# Substitutions in a nanobody against an archaeal ASCH domain-containing protein

Target, an archaeal ASCH domain-containing protein (possibly a single domain of it): MVRATPLFMVKKEVFEWIKTGQKTIELRKGKAKAGDHAVFQCGRSILRGEIISKNEGMLSTLLRNLDFKEVIPSANSIEEAIAYIRKLYGTPDGTFTAYRFSLAR

Starting nanobody (VHH): QVQLVESGGGLVQAGDSLRLSCAASGLTSSRSLMGWFRQAPGREREFVASIFVDDGSTYGTDSVKGRFAISRDNAKNTMYLQMNSLKPEDTAVYYCAALQEVGYVSTYEYWGQGTQVTVSS

Predicted structure:
């Protein structure tokens, strides 16, 4: 069985949200990737976290079942969070995976 | 002490392939991460691709996905970047980079001297 470590490229503001603990959930289009740890990268900088859970679903369903500020701390509504995510991925159609994570110390 | 030495750069025509090598010494952690960055004249150094030493997981940026493939020979402690379908915009100095252990907060600390890749139209 091949182990895997998913790497997520993120913008600087997202990297800072993860680093400061404001963001604890990453949403990505597609089915859940294998691996128990996720690596977040911005430029040359790396954060590594332990994946606590993976939940697949439609974007709107996932966002209604979690605290959207844990995904997009700057958003003031689910609609703002969806708009932010749509800017990153285009259409929100299809399956997304929510990765809940904690930073390893 | 980590040392990284790139090779394989050169002048090629658009559409050609080229294979870069990075010989590494001194990487001792199972959580080491190796990667390729590139820097075109007048631009900031940008990330291209990476490989985890432990499990072989790879990542490539969207601009090179499908054209470039990163790999590693564990026995030789050598990382490769296979560059296919090269375009003039791929012209840059390519740097091998590494970090000894991917931890809570890390940064790429070790860098080679770079190898020039020039793609003519």
């Amino acid at each position: 069985m091949v182990r895997a470590t998913p790497l997520f490229m993120v913008k600087k503001e997202v990297f800072e949200w993860i680093k400061t603990g404001q963001k604890t959930i990453e949403l990505r289009k597609g089915k859940a990737k294998a691996g128990d740890h996720a690596v977040f990268q911005c430029g040359r900088s790396i954060l590594r976290g332990e994946i606590i859970s993976k939940n697949e679903g439609m974007l709107s369903t996932l966002l209604r079942n979690l605290d959207f500020k844990e995904v997009i701390p700057s958003a003031n509504s689910i609609e703002e969070a969806i708009a932010y995510i749509r800017k990153l991925y285009g259409t929100p159609d299809g399956t997304f995976t929510a990765y809940r994570f904690s930073l390893a110390r | 002490q980590v040392q990284l030495v790139e090779s394989g750069g050169g002048l090629v025509q658009a559409g050609d392939s080229l294979r870069l090598s990075c010989a590494a010494s001194g990487l001792t952690s199972s959580r080491s991460l190796m990667g390729w960055f590139r820097q075109a004249p007048g631009r900031e150094r940008e990330f291209v691709a990476s490989i985890f030493v432990d499990d072989g997981s790879t990542y490539g940026t969207d601009s090179v996905k499908g054209r470039f493939a990163i790999s590693r020979d564990n026995a030789k402690n050598t990382m490769y970047l296979q560059m296919n379908s090269l375009k003039p915009e791929d012209t840059a100095v390519y740097y091998c980079a590494a970090l000894q252990e991917v931890g809570y907060v890390s940064t790429y600390e070790y860098w080679g001297q770079g190898t020039q890749v020039t793609v003519s139209s």

In the starting model, CDR3 ran alongside target residues R44 to R48, forming backbone hydrogen bonds with a strand and its adjoining loop. CDR2 covered target R3 to M9 and V39. Framework residues also took part: binder F37 and W111 lay against target R44, and binder F47 against target M9 and Q41.

All structures and binding changes described here were computed rather than measured. Each round began from the best design so far, called the parent. Numbering is sequential along each chain and follows no antibody scheme. Residues belong to the binder unless marked as the target's.

## Round 1: Y104K

Y104K seemed to diminish predicted affinity. In the parent, this CDR3 tyrosine rested against target L103, A104 and R105, and its backbone hydrogen-bonded to that of target R48. Lysine kept only the contact with target L103, and S106 lost its packing against target I46. A flexible, positive side chain was probably a poor replacement for a broad ring beside a target arginine.

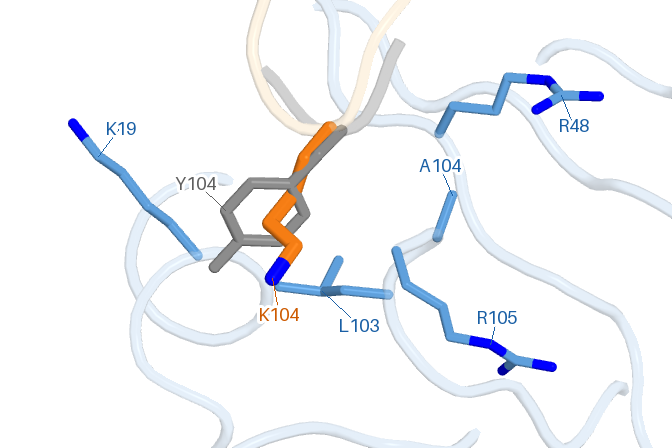
Y104K near target R48, L103, A104 and R105, with the old side chain in gray, the new one in orange and target residues in blue. In every panel, a dashed line is a polar contact in that particular model; some don't hold up in repeat predictions, and the text doesn't count them.

## Round 2: F52Y and G103L

The F52Y and G103L changes seemed to hurt predicted binding badly. F52 in CDR2 had contacted target T5, L7 and V39, whereas tyrosine reached only the threonine. In CDR3, leucine merely grazed target L47 and R48 and lacked the glycine's backbone hydrogen bond to the latter. F37 gained a contact with target G43. Either a hydroxyl on a largely nonpolar patch or added bulk beside the strand could have been responsible.

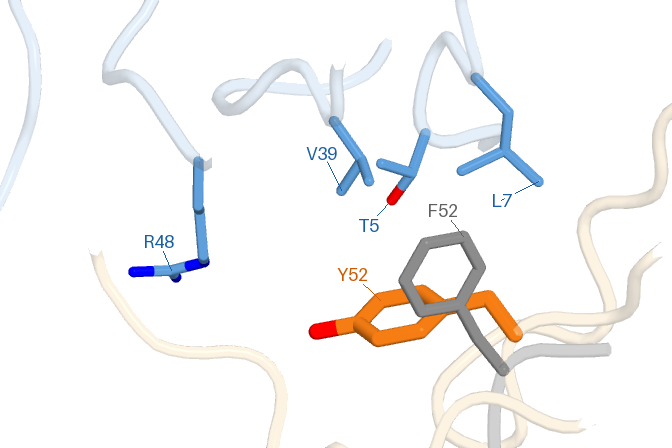
F52Y with target T5, L7, V39 and R48.

## Round 3: S106D

Computed against the parent, S106D was strongly negative for binding. S106 had sat midway along the paired stretch of CDR3, touching target I46 and sharing a backbone hydrogen bond with it. The variant could not be placed reliably on the target, so its contacts were unknown. A charged carboxylate would plausibly be costly to bury against isoleucine.

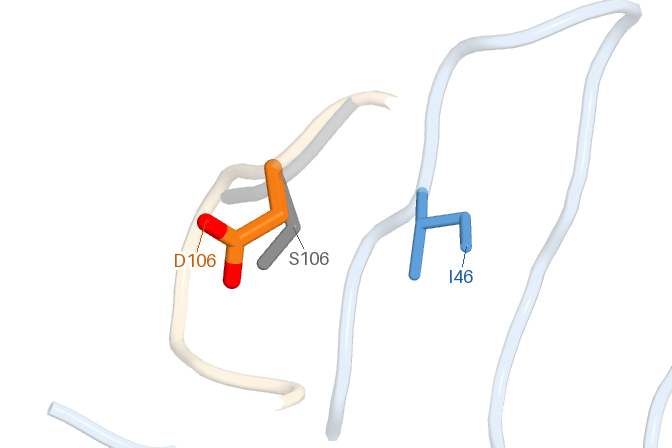
S106D with target I46.

## Round 4: S106A

S106A merited a look because it sharply impaired modelled binding. Alanine preserved the backbone hydrogen bond with target I46 but not the packing. In CDR2, D55 lost its contact with target R3 and its bond to the backbone of target T5, while F47, Y59 and V102 gained nonpolar contacts. Together with round 3, this suggested that the small, neutral hydroxyl of serine helped position the loop, although the contacts did not show how.

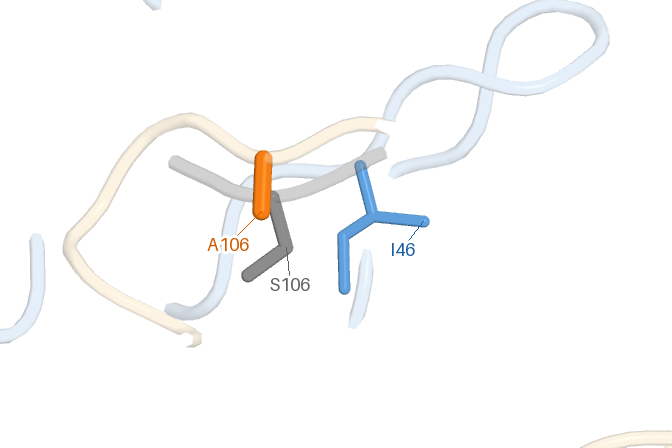
S106A beside target I46.

## Round 5: F52M and D54N

Were the binder to take on F52M and D54N, the predicted result would be a loss of binding. Methionine retained target L7 but gave up target T5 and V39. Asparagine lost the salt bridge from D54 to target R3 and only brushed target V2. Nearby, D55 gained a hydrogen bond to the backbone of target A4, and S57 no longer lay against target T5. The effects of removing the ring and the charge could not be separated.

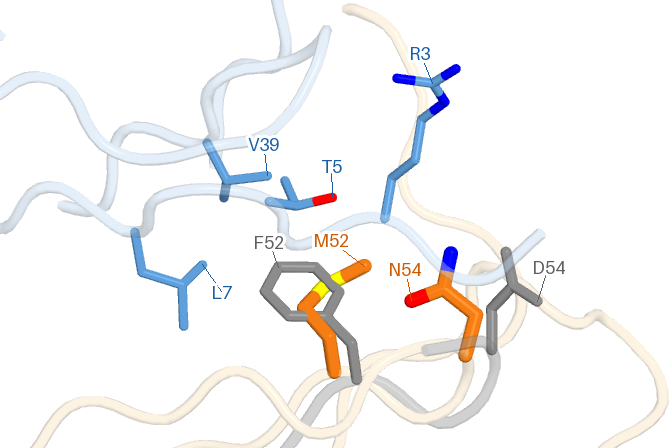
F52M and D54N with target R3, T5, L7 and V39.

## Round 6: S57H

S57H was evaluated for its effect on binding, and the prediction was strongly unfavorable. This CDR2 serine had nestled against target T5 and hydrogen-bonded to its backbone. Histidine did neither and leaned on target A4 instead. F52 also lost target V39, and D55 lost target R3 and its bond to the backbone of target T5. The larger ring probably disturbed the close fit of the surrounding loop.

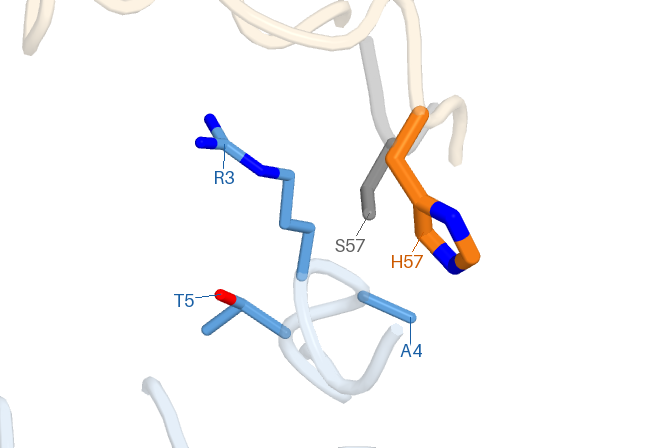
S57H with target R3, A4 and T5.

## Round 7: Y104L

Y104L appeared to lower computed affinity. Leucine made no persistent target contact, losing both the tyrosine's packing on the target's C-terminal residues and its backbone bond with target R48. The bond from D55 to the backbone of target T5 and the packing of S106 on target I46 also disappeared. Hydrophobicity alone apparently could not replace the reach and flat face of the ring.

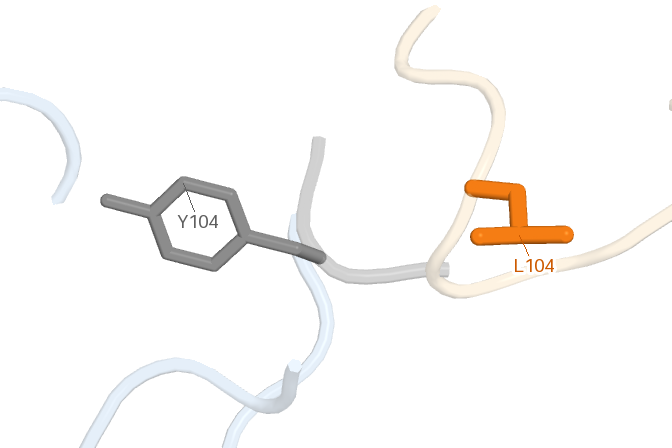
Y104L, with the old binder laid onto the new pose and no target residue close enough to be drawn.

## Round 8: D54P and Y104T

The D54P and Y104T changes seemed to do considerable harm to modelled binding. Proline removed the salt bridge to target R3 and scarcely reached target V2, while F52 lost target V39. Threonine kept the backbone bond with target R48 and the contact with target L103. It also hydrogen-bonded to the backbone of target A104, but no longer packed against that residue or target R105. A constrained CDR2, the smaller side chain in CDR3, or both may have caused the loss.

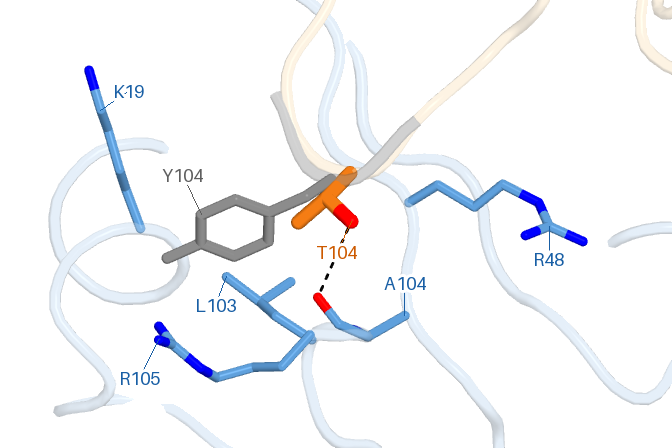
Y104T with target R48, L103, A104 and R105.

## Round 9: Y59D and V102W

Y59D and V102W were computed against the parent, and the outcome was strongly negative for binding. Y59 in CDR2 had covered target L7 and M9, and V102 in CDR3 had touched target R48. No dependable model of the new complex emerged. A charge on a hydrophobic patch and a bulky indole beside the strand were both plausible causes.

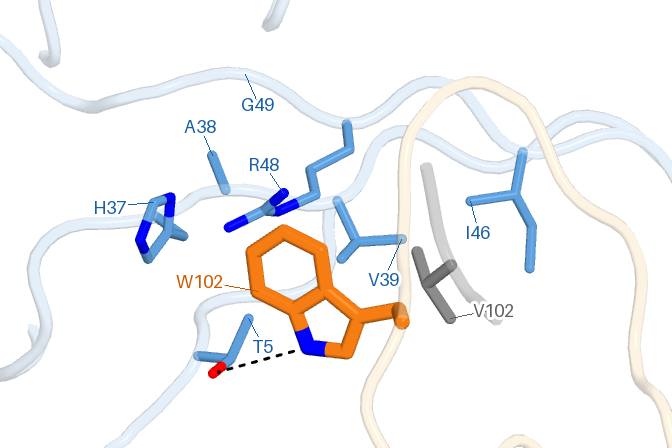
V102W with target residues including V39, I46 and R48.

## Round 10: G103S and Y104N

G103S with Y104N deserved a look because the pair greatly impaired predicted binding. Both parent residues had formed backbone hydrogen bonds with target R48, and the tyrosine had also covered the target's C-terminus. The variant's position was too uncertain for contacts to be assigned. Loss of the ring would fit the earlier results at position 104, but the serine could also have contributed.

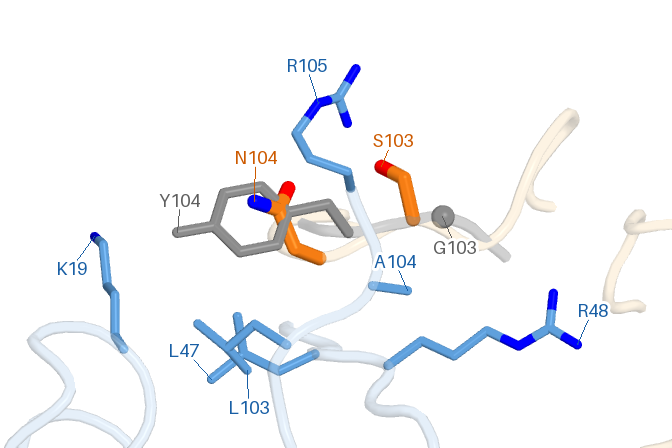
G103S and Y104N with target L47, R48, L103, A104 and R105.

## Round 11: Y59T and T107H

Were the binder to adopt Y59T and T107H, the expected result would be a large loss of binding. Threonine at position 59 still touched target L7 and M9. In CDR3, histidine exchanged the hydrogen bond from T107 to the backbone of target R44 for packing against target S45. S57 also lost its packing on target T5. These modest changes did not clearly explain so large an effect, and neither substitution was tested alone.

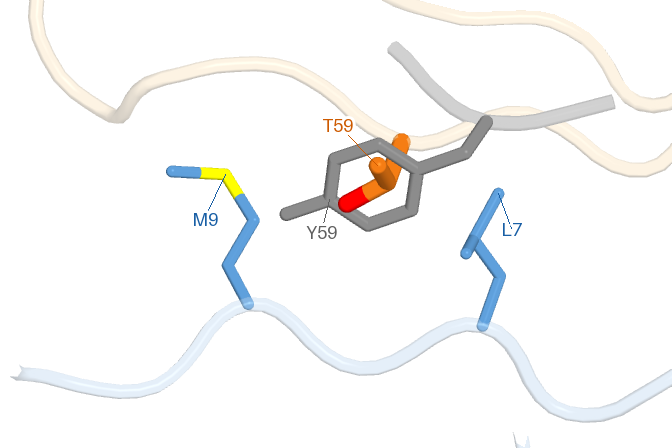
Y59T with target L7 and M9.

## Round 12: R31I and Y59W

R31I and Y59W were evaluated together, and the computed call on binding was strongly unfavorable. R31 in CDR1 had lain close to the like charge of target R48, and Y59 against target L7 and M9. The variant gave no trustworthy binding geometry. Any relief of charge repulsion was apparently outweighed, perhaps because tryptophan fitted poorly where tyrosine had been.

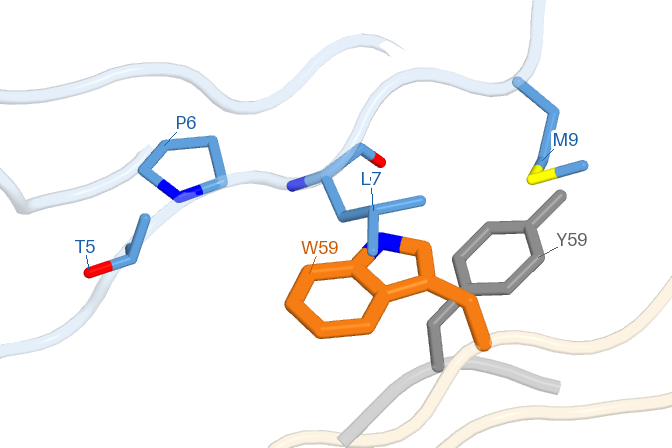
Y59W with target T5, P6, L7 and M9.

## Round 13: V105Y

V105Y seemed to enhance predicted affinity. Valine at this CDR3 position had touched only target L47. Tyrosine kept that contact and extended to the helical target residues F15 and K19. An aromatic ring can pack against both phenylalanine and the aliphatic part of lysine, which probably accounted for the gain. S106 lost its packing on target I46, suggesting that this contact alone did not explain round 4. The V105Y design became the parent.

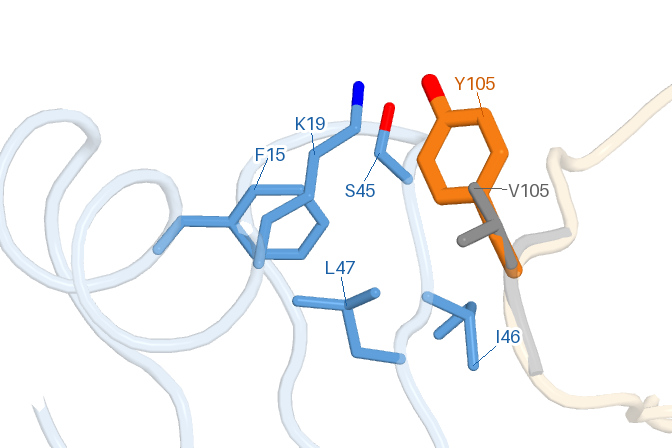
V105Y with target F15, K19 and L47.

## Round 14: Y59P

The Y59P change seemed to hurt computed binding severely. Proline kept target L7 but lost target M9. F52 lost target L7 and V39, and L33 lost target I46, although F47 and Y108 picked up contacts with target L7 and I46, respectively. This single substitution supported a role for Y59, but proline's backbone constraints may have mattered as much as the missing aromatic ring.

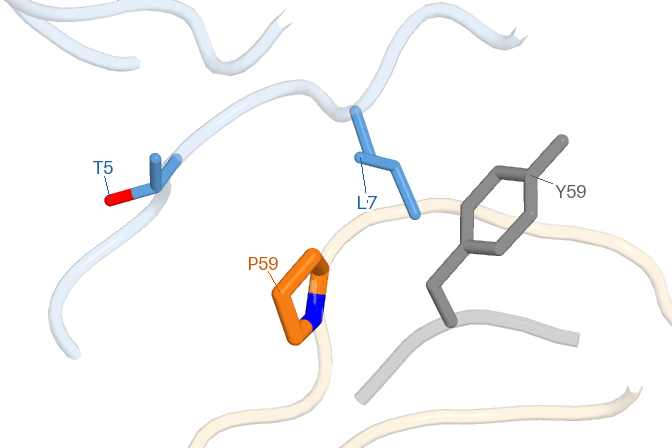
Y59P with target T5 and L7, the old binder laid onto the new pose.

## Round 15: L99I and G103T

Computed against the parent, L99I with G103T was positive for binding. L99 in CDR3 had only skimmed target I46, whereas isoleucine packed against it. G103 by now made only glancing contact with target L47 and R48, and threonine likewise just brushed the arginine. F52 lost target L7. A closer hydrophobic fit at position 99 was a plausible explanation, but neither substitution was isolated. Both were carried forward with V105Y.

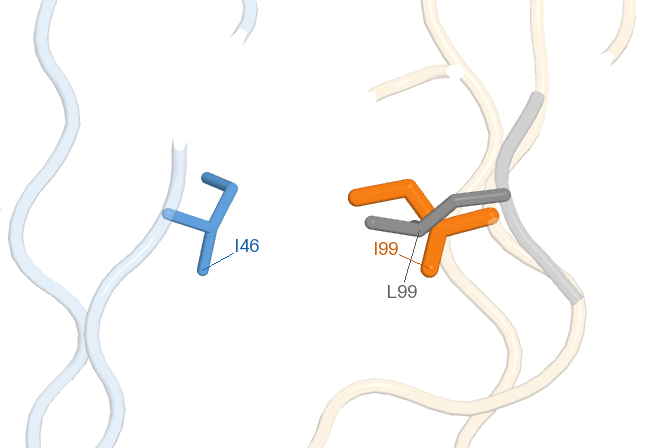
L99I with target I46.

## Round 16: Y108A

Y108A was worth a look because it markedly impaired predicted binding. Alanine kept this CDR3 position's backbone hydrogen bond with target R44 but lost the ring's packing against it. The binder shifted: R31, L33 and F52 lost their packing on target R48, I46 and T5, respectively, while F47 reached target L7 and T107 hydrogen-bonded to target S45. The tyrosine probably helped fix the binder's orientation by enclosing the target arginine together with F37 and W111.

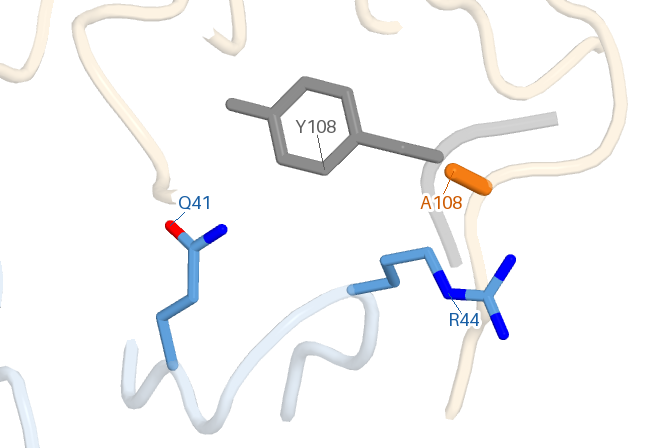
Y108A with target Q41 and R44.

## Round 17: Q100V and V102L

Were the binder to take on Q100V and V102L, the modelled result would be essentially no change in binding. Neither glutamine nor valine at position 100 engaged the target consistently. Leucine at position 102 kept target R48 and added target I46, and F52 regained target L7. The extra contacts brought no evident benefit, and the parent was retained.

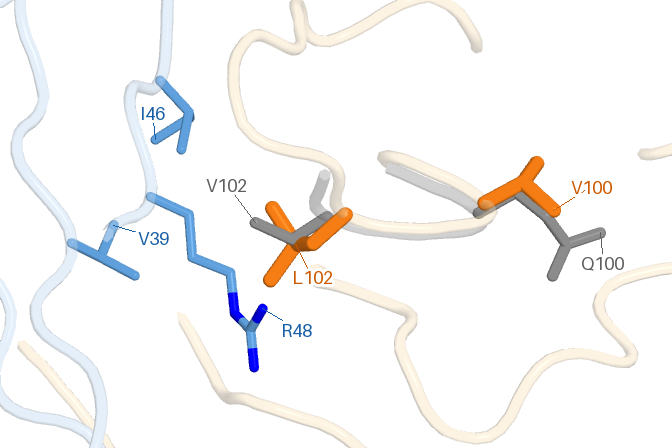
Q100V and V102L with target V39, I46 and R48.

## Final design: L99I, G103T and V105Y

The best design carried L99I, G103T and V105Y, all in CDR3. It was predicted to bind far better than the starting nanobody, and its interface was modelled with confidence.

Final sequence: QVQLVESGGGLVQAGDSLRLSCAASGLTSSRSLMGWFRQAPGREREFVASIFVDDGSTYGTDSVKGRFAISRDNAKNTMYLQMNSLKPEDTAVYYCAAIQEVTYYSTYEYWGQGTQVTVSS

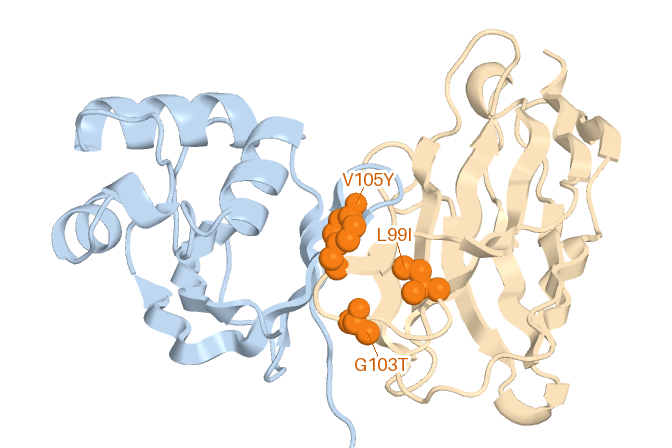
The final complex, with the target in pale blue, the binder in pale orange and the L99I, G103T and V105Y side chains as orange spheres.

## What the predictions favored

The predictions favored a CDR3 whose backbone paired with the target's, through Y104, S106 and Y108 opposite target R48, I46 and R44. Aromatic side chains flanked this pairing: Y104 on the target's C-terminus, Y105 across target F15, K19 and L47, and Y108 on target R44. Serine was preferred to alanine or aspartate at position 106. Isoleucine at 99, against target I46, and threonine at 103 were favored as a pair, while valine at 100 with leucine at 102 was tolerated.

In CDR2, the models favored keeping the small polar S57 hydrogen-bonded to target T5, alongside D55, which was never varied. They also favored the aromatic F52 and Y59 over the patch formed by target T5, L7, M9 and V39, although that evidence came mostly from paired substitutions.

The predictions argued against removing the rings at positions 104 and 108, or introducing negative charge at 106, bulk at 57 or proline at 59. The one enlargement that improved predicted binding by itself, V105Y, kept its existing contact while reaching an adjacent surface of the target.